Side-chain substitutions in a minibinder against a bacterial effector binding domain

The target is a bacterial transcription activator effector binding domain-containing protein from the Terrabacteria group.

Target sequence: MKRTFVGYKGSNELSTLNDSWDKFHSSPLAGISEYACIYIPDGKGVEYFIGVPKENVPSDINISSFHSMVVEYEYFTTRTIKAEDSSMLVNKVFSFWTKDHYEVKNAIPGGIEYYKYDEQGNIYAELVLPLSSNN

Starting binder sequence: SKWDALKRLARKILEDIKDIKSPEMKEVRKLLRQLIATDDADEQKEIFLKIADIAEDYTGPKAKILRNVVMGLDDLHKLNA

The predicted pose of the binder on its target:
Amino acid sequence: MKRTFVGYKGSNELSTLNDSWDKFHSSPLAGISEYACIYIPDGKGVEYFIGVPKENVPSDINISSFHSMVVEYEYFTTRTIKAEDSSMLVNKVFSFWTKDHYEVKNAIPGGIEYYKYDEQGNIYAELVLPLSSNN
Amino acid sequence: SKWDALKRLARKILEDIKDIKSPEMKEVRKLLRQLIATDDADEQKEIFLKIADIAEDYTGPKAKILRNVVMGLDDLHKLNA
């Protein structure tokens, strides 16, 4: 898969995590119903990107002020996570990354954490997990 | 050293949570100091999983930041183990 995102790049600094989420939620991009946190392995710390797929941005929104990121995985698998509310959803997603991810065959560090809405308007997560080889 | 980035991140987390008085954060600080003190990848993983368990249920100050940083510790451990 190959996909371009526009949004806010995090850093390996704890102080920037809330700023990136705050900037995203205060931006014109927050009205787009599919958004993601992208985890980026770089060997130096915690890097992440918060944004939306570029193809989902209406043409009347100027994207030149946002960061851009291309994600490309040769091999990948997906997981869908649902919960009763957004707080429980965030907990289940965190538990997946820190525990269940270790049990996914050929999984490598990094991934995409999508947040989406079903037909009833309930938020859910779709995780894209890069793999070292085809399963 | 291959653990330098992981230990640097652990030290930054320690500094960011140093003034939070909750029992959960006291235990996280203790575990982070143990994480910094070892070069054994299996010990690091065991300590990391304990930090992740605390972070999962913690709802106090800096809870979201802690969860994101625990994900970063996990990535650095996997990358260098």
């Amino acid at each position: 898969m190959k996909r371009t995102f526009v949004g806010y790049k995090g850093s390996n600094e704890l102080s920037t995590l809330n700023d990136s989420w705050d900037k995203f939620h205060s931006s014109p991009l927050a009205g787009i119903s599919e958004y993601a946190c992208i985890y980026i392995p770089d060997g130096k710390g915690v890097e992440y990107f918060i944004g939306v797929p570029k193809e989902n941005v209406p043409s009347d929104i100027n994207i030149s002020s946002f960061h851009s990121m291309v994600v490309e995985y040769e091999y990948f698998t997906t997981r869908t996570i649902k919960a009763e509310d957004s707080s429980m959803l965030v907990n289940k997603v965190f538990s997946f990354w820190t525990k269940d991810h270790y049990e996914v065959k050929n999984a490598i560090p990094g991934g995409i954490e999508y947040y989406k809405y079903d037909e009833q308007g309930n938020i859910y997560a779709e995780l894209v997990l890069p793999l070292s080889s085809n399963n | 050293s291959k653990w330098d980035a992981l230990k640097r991140l652990a030290r930054k987390i320690l500094e960011d949570i140093k003034d939070i008085k909750s029992p959960e954060m006291k235990e996280v600080r203790k575990l982070l100091r143990q994480l910094i003190a070892t070069d054994d990848a299996d010990e690091q993983k065991e300590i990391f999983l304990k930090i992740a368990d605390i972070a999962e249920d913690y709802t106090g100050p800096k809870a979201k930041i802690l969860r994101n940083v625990v994900m970063g510790l996990d990535d650095l451990h996997k990358l260098n183990a």

All structures and binding outcomes here are computed predictions, with no experimental support.

1. The first step makes A5Y + R67I. In the starting binder, Ala5 of helix 1 lies against target Lys44, and Arg67 of helix 4 against target Phe94. Our calculations indicate that the pair strongly disfavors complex formation, so the starting design stays. No reliable bound structure emerges. Tyrosine may be too bulky for alanine's place, but this step cannot separate the two substitutions.

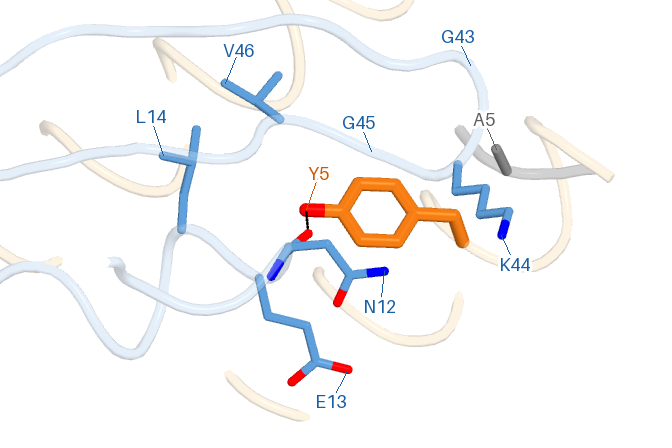
A5Y near target Glu13, Lys44 and Gly45, with the old side chain gray, the new one orange and target residues blue. Here and below, any dashes link polar atoms that lie close in one sampled model; a bond that most other predictions lack is treated as absent in the text.

2. M71I changes a helix 4 methionine that meets target Tyr39, Phe94 and Trp97. Predicted binding rises sharply, and this becomes the best design so far. Isoleucine touches the same aromatic residues. Elsewhere, binder Leu9 reaches target Asn12, binder Asp16 hydrogen-bonds to the backbone of target Leu14, and binder Asn68 to target Trp21. The shorter, stiffer side chain probably lets the binder settle more favorably while keeping its hydrophobic contact.

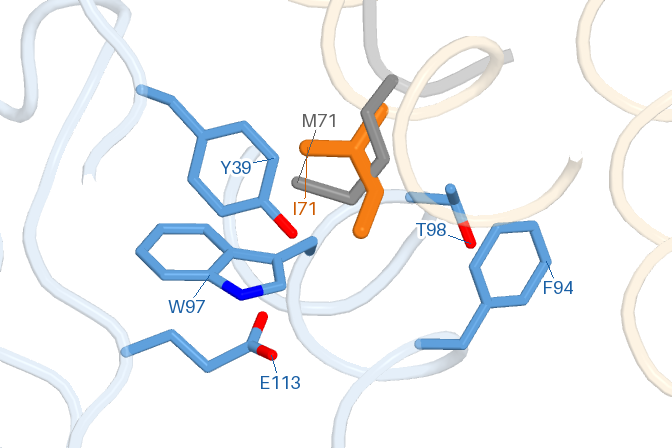
M71I beside target Tyr39, Phe94 and Trp97.

3. I71A puts a methyl group in place of the isoleucine facing those same rings. The binder bearing it is predicted to fall far short of the best design so far, so Ile71 stays. The complex cannot be modelled with confidence. Alanine suits a helix, but it is likely too small to fill the space against the aromatic patch.

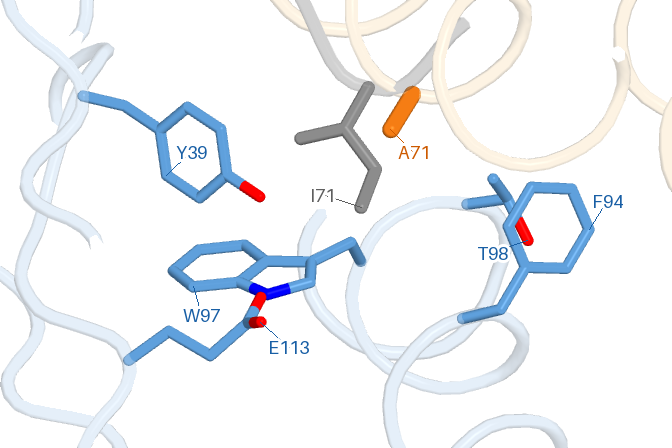
I71A beside target Tyr39, Phe94 and Trp97.

4. L76I + K78E alters the end of helix 4. Binder Leu76 rests on target Gly45 and Val46. Binder Lys78 contacts target His101, Tyr102 and Pro109, hydrogen-bonding to His101 and the Trp97 backbone. In terms of predicted binding, the pair is a large step backward and is dropped. Ile76 keeps leucine's partners, while Glu78 touches only target Tyr102. A carboxylate may be poorly suited to this largely nonpolar surface, though isoleucine's branching close to the backbone could also contribute.

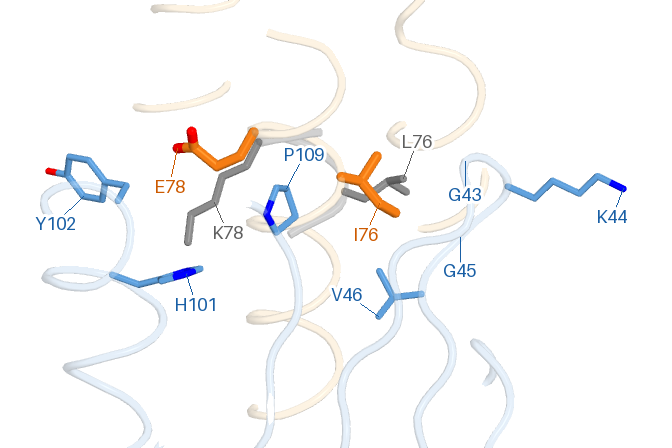
L76I + K78E with target Gly45, Val46, His101, Tyr102 and Pro109.

5. R8L + I65L replaces binder Arg8, which hydrogen-bonds from helix 1 to the backbone of target Lys44, and Ile65, which reaches from helix 4 to target Leu14, Leu17, Asn18 and Trp21. The calculations indicate that this strongly disfavors the complex, and neither substitution is kept. Leu8 finds no lasting partner, and Leu65 loses target Trp21. Either loss may matter: a leucine side chain cannot donate a hydrogen bond, and it differs from isoleucine in shape despite their equal size.

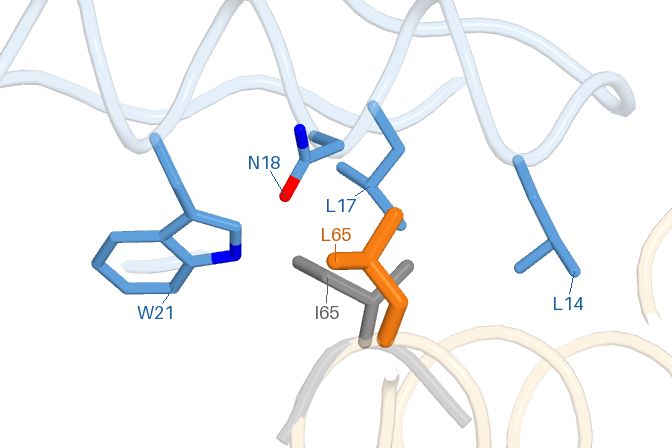
I65L among target Leu14, Leu17, Asn18 and Trp21.

6. I13D changes a helix 1 isoleucine that only grazes target Leu14. Predicted binding drops steeply, so Ile13 stays. There is no trustworthy bound structure, and so slight a contact hardly explains the result. A charge here may disturb the binder's own hydrophobic packing.

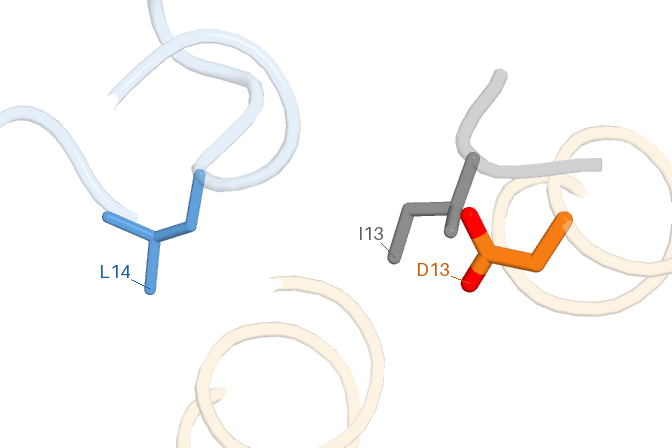
I13D next to target Leu14.

7. R67P + N80Y acts on helix 4, where Arg67 lies on target Phe94 and Asn80 brushes target Gly43. This binder is predicted to underperform the best design so far by a wide margin and is set aside. Its placement on the target is uncertain. Proline lacks the backbone NH that a helix uses for hydrogen bonding and may distort this one, although Tyr80 could share the blame.

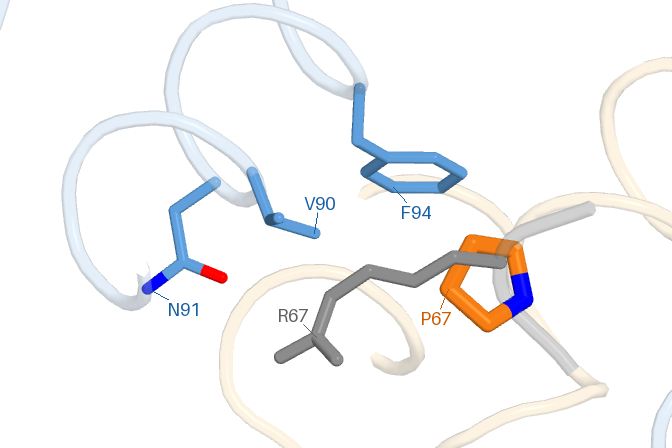
R67P near target Val90, Asn91 and Phe94.

8. D75F replaces a helix 4 aspartate that touches target Pro41 and Pro109 and hydrogen-bonds to the backbone of target Gly110. In terms of predicted binding, it is an improvement, and it joins M71I in the best design so far. Phe75 still contacts those residues and adds target Tyr39, Val46 and Trp97. The ring appears to fill a hydrophobic pocket, which would repay the lost hydrogen bond. Helix 4 also gains contacts with target Ser15 and Asn18, while helix 1 gives up contacts with target Asn12 and Leu14.

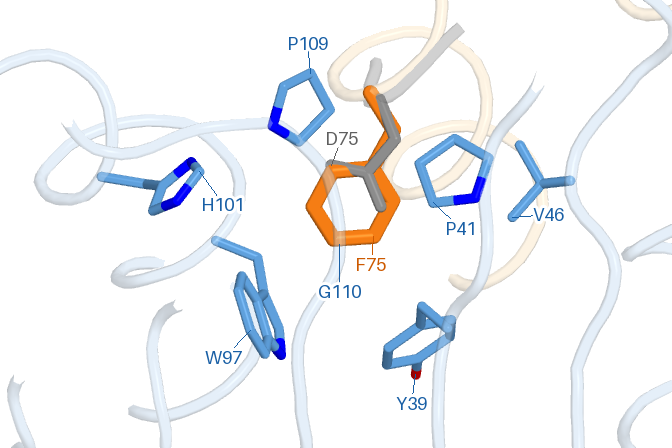
D75F among target Tyr39, Pro41, Val46, Trp97, Pro109 and Gly110.

9. L9P changes a helix 1 leucine that now scarcely reaches target Glu13. Our calculations indicate that it is roughly neutral toward complex formation, and Leu9 stays. Pro9 makes no persistent target contact, while binder Asn68 picks up target Leu14. There is probably little interface to lose here, though that does not show proline to be harmless to the fold.

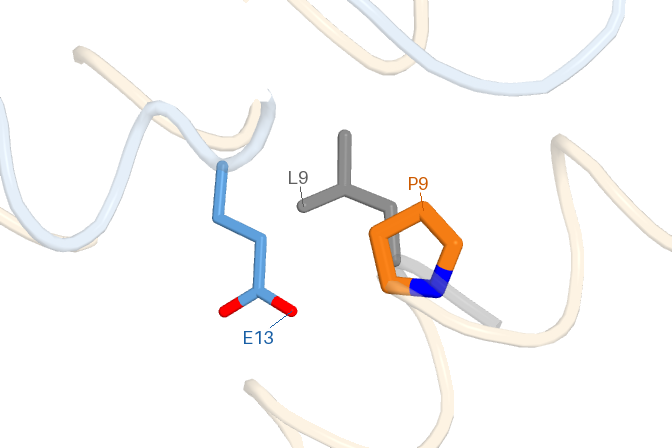
L9P near target Glu13.

10. K12Q replaces a helix 1 lysine lying against target Glu13. Predicted binding stays about level, and Lys12 is retained. Glutamine only skims the glutamate, and binder Asn68 again meets target Leu14. The positive charge at position 12 seems to add little, perhaps because water screens it.

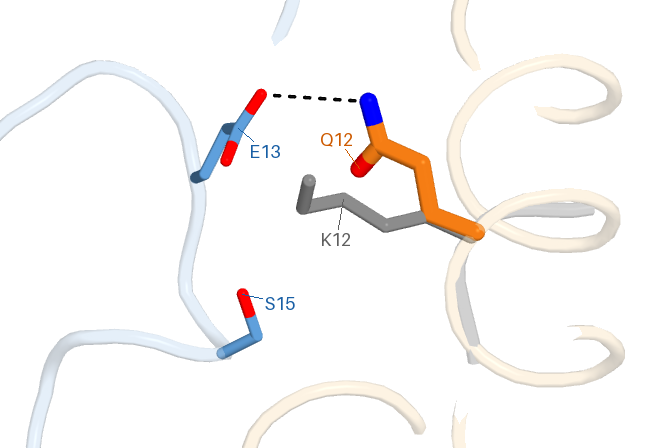
K12Q near target Glu13 and Ser15.

11. K45V + L76F changes Lys45 of helix 3, which rests on target Tyr102, and Leu76, which rests on target Gly45 and Val46. The binder bearing both is predicted to perform far worse than the best design so far and is discarded. Val45 hardly reaches the tyrosine, while Phe76 spreads onto target Gly43 and Lys44. Despite new contacts with target Leu14 and His101, binder Ala5 and Arg8 lose target Lys44, and Ile71 loses target Tyr39. The ring may push the binder out of position, or the shorter side chain at 45 may be the costly part.

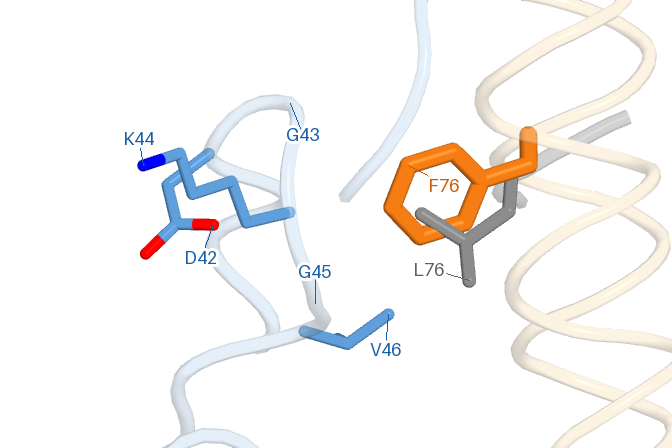
L76F beside target Gly43, Lys44, Gly45 and Val46.

12. F48W + D74L replaces Phe48 of helix 3, which touches target Thr98, and Asp74 of helix 4, which contacts and hydrogen-bonds to target Tyr102. For predicted binding, the pair is neither a clear gain nor a loss, and it is not carried forward. Trp48 meets target Thr98 and Tyr102, and Leu74 meets target Trp97, His101 and Tyr102. Binder His77 gains a hydrogen bond to target Tyr102, and Lys78 to the backbone of target Ala107. These added contacts do not explain the level outcome.

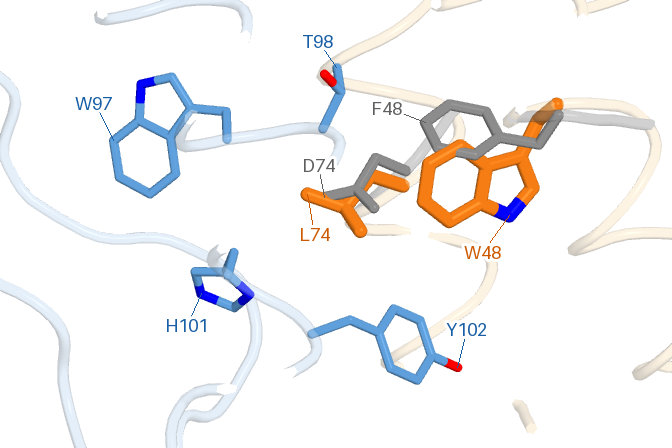
F48W + D74L with target Trp97, Thr98, His101 and Tyr102.

13. F48I + D74V changes the same binder residues, again starting from their contacts with target Thr98 and Tyr102. The calculations indicate that this pair favors complex formation, and both substitutions enter the best design so far. Ile48 only brushes target Tyr102, while Val74 sits against both Thr98 and Tyr102. Binder Leu49 now reaches target Lys99 and Tyr102, and Ala52 reaches target Phe94. Compact side chains may let helix 3 approach more closely than tryptophan and leucine do, but neither substitution can be credited alone.

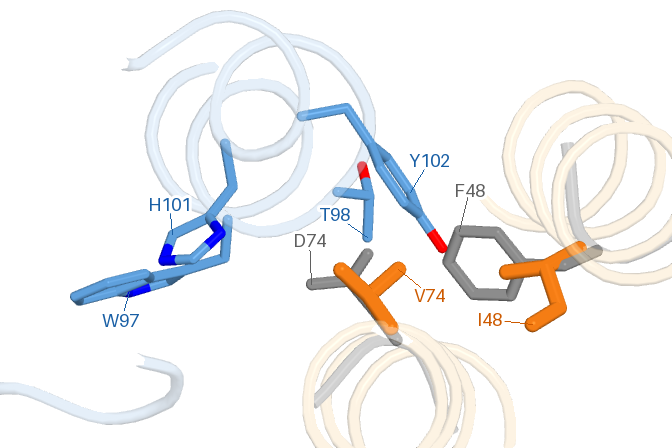
F48I + D74V with target Trp97, Thr98, His101 and Tyr102.

14. K78V replaces a lysine that now lies along target His101 and Tyr102, hydrogen-bonding to the histidine's side chain and backbone. Modelled binding holds about steady, and Lys78 stays. Valine touches both rings and target Pro109. Nonpolar contact may make up for the missing hydrogen bonds.

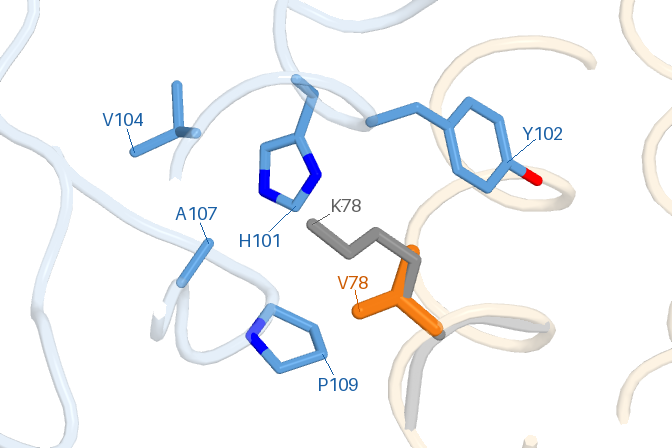
K78V near target His101, Tyr102 and Pro109.

15. K78M puts a long, uncharged side chain in place of that lysine on target His101 and Tyr102. This binder is predicted to perform much like the best design so far, which is kept. Methionine has the same partners as valine. Since both are tolerated, the loss in step 4 more plausibly reflects the negative charge or L76I than missing hydrogen bonds, though the surrounding design has changed since then.

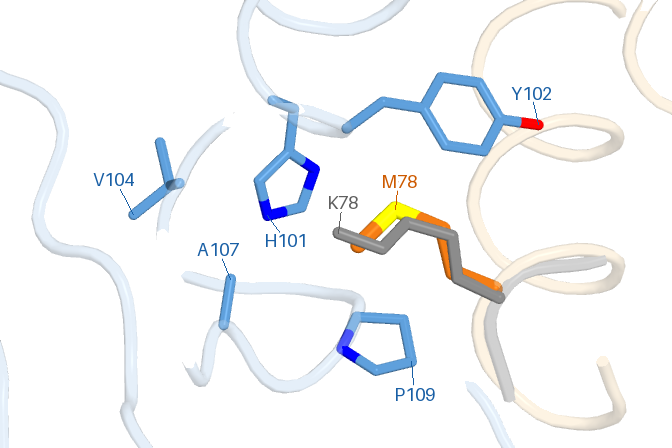
K78M near target His101, Tyr102 and Pro109.

16. R67I + L79Y changes two helix 4 residues: Arg67, on target Phe94, and Leu79, on target Pro41, Asp42 and Pro109. In terms of predicted binding, the pair makes little difference and is not adopted. Ile67 keeps target Phe94, Tyr79 adds target Gly43 to leucine's partners, and binder Ala52 loses target Thr98. Arginine's hydrocarbon stem, more than its charge, may be what serves at 67. This casts suspicion on A5Y in step 1, although R67I is never tested alone and the backgrounds differ.

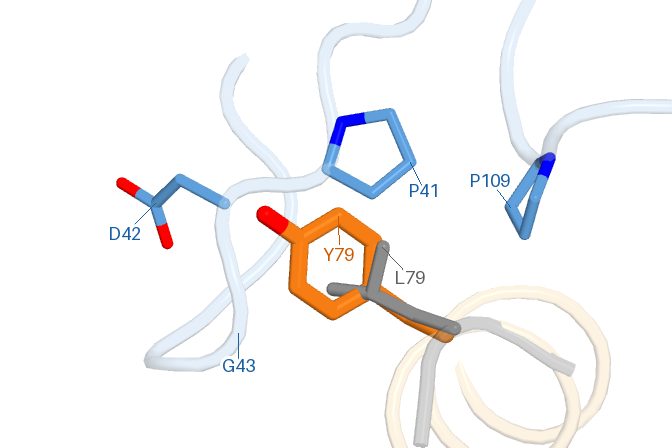
L79Y beside target Pro41, Asp42, Gly43 and Pro109.

The best design overall carries F48I + M71I + D74V + D75F and is predicted to bind far better than the starting design.

Final binder sequence: SKWDALKRLARKILEDIKDIKSPEMKEVRKLLRQLIATDDADEQKEIILKIADIAEDYTGPKAKILRNVVIGLVFLHKLNA

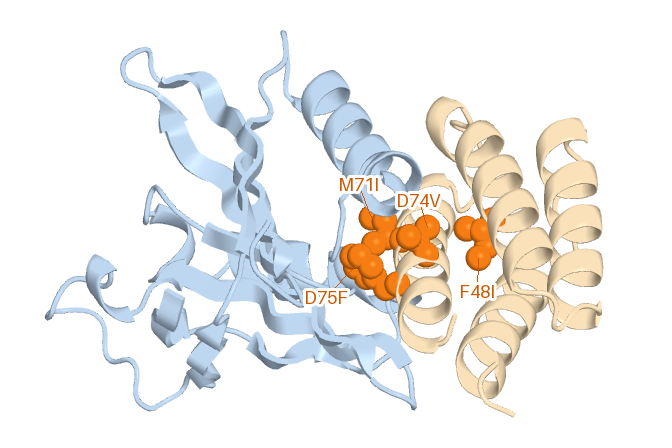
The final complex, with the target pale blue, the binder pale orange and the side chains that differ from the start as orange spheres.

The predictions favor a binder whose helix 4 presents well-fitted hydrophobic side chains to the target's aromatic surface. The clearest preferences are isoleucine at binder position 71, against target Tyr39, Phe94 and Trp97, and phenylalanine at 75, in the pocket lined by target Tyr39, Pro41, Val46, Trp97 and Pro109. Near target Thr98 and Tyr102, they favor the compact pair Ile48 and Val74. Binder Asp53 and Glu56 flank this core with salt bridges to target Lys99, though their importance is untested.

Binder position 78 accepts lysine, valine or methionine, and positions 9 and 12 appear to contribute little. The predictions disfavor alanine at 71 and aspartate at 13. With less certainty, because these substitutions come in pairs, they favor keeping Arg8, Lys45, Ile65, Leu76 and Asn80, and avoiding bulk at 5, proline at 67 and a negative charge at 78.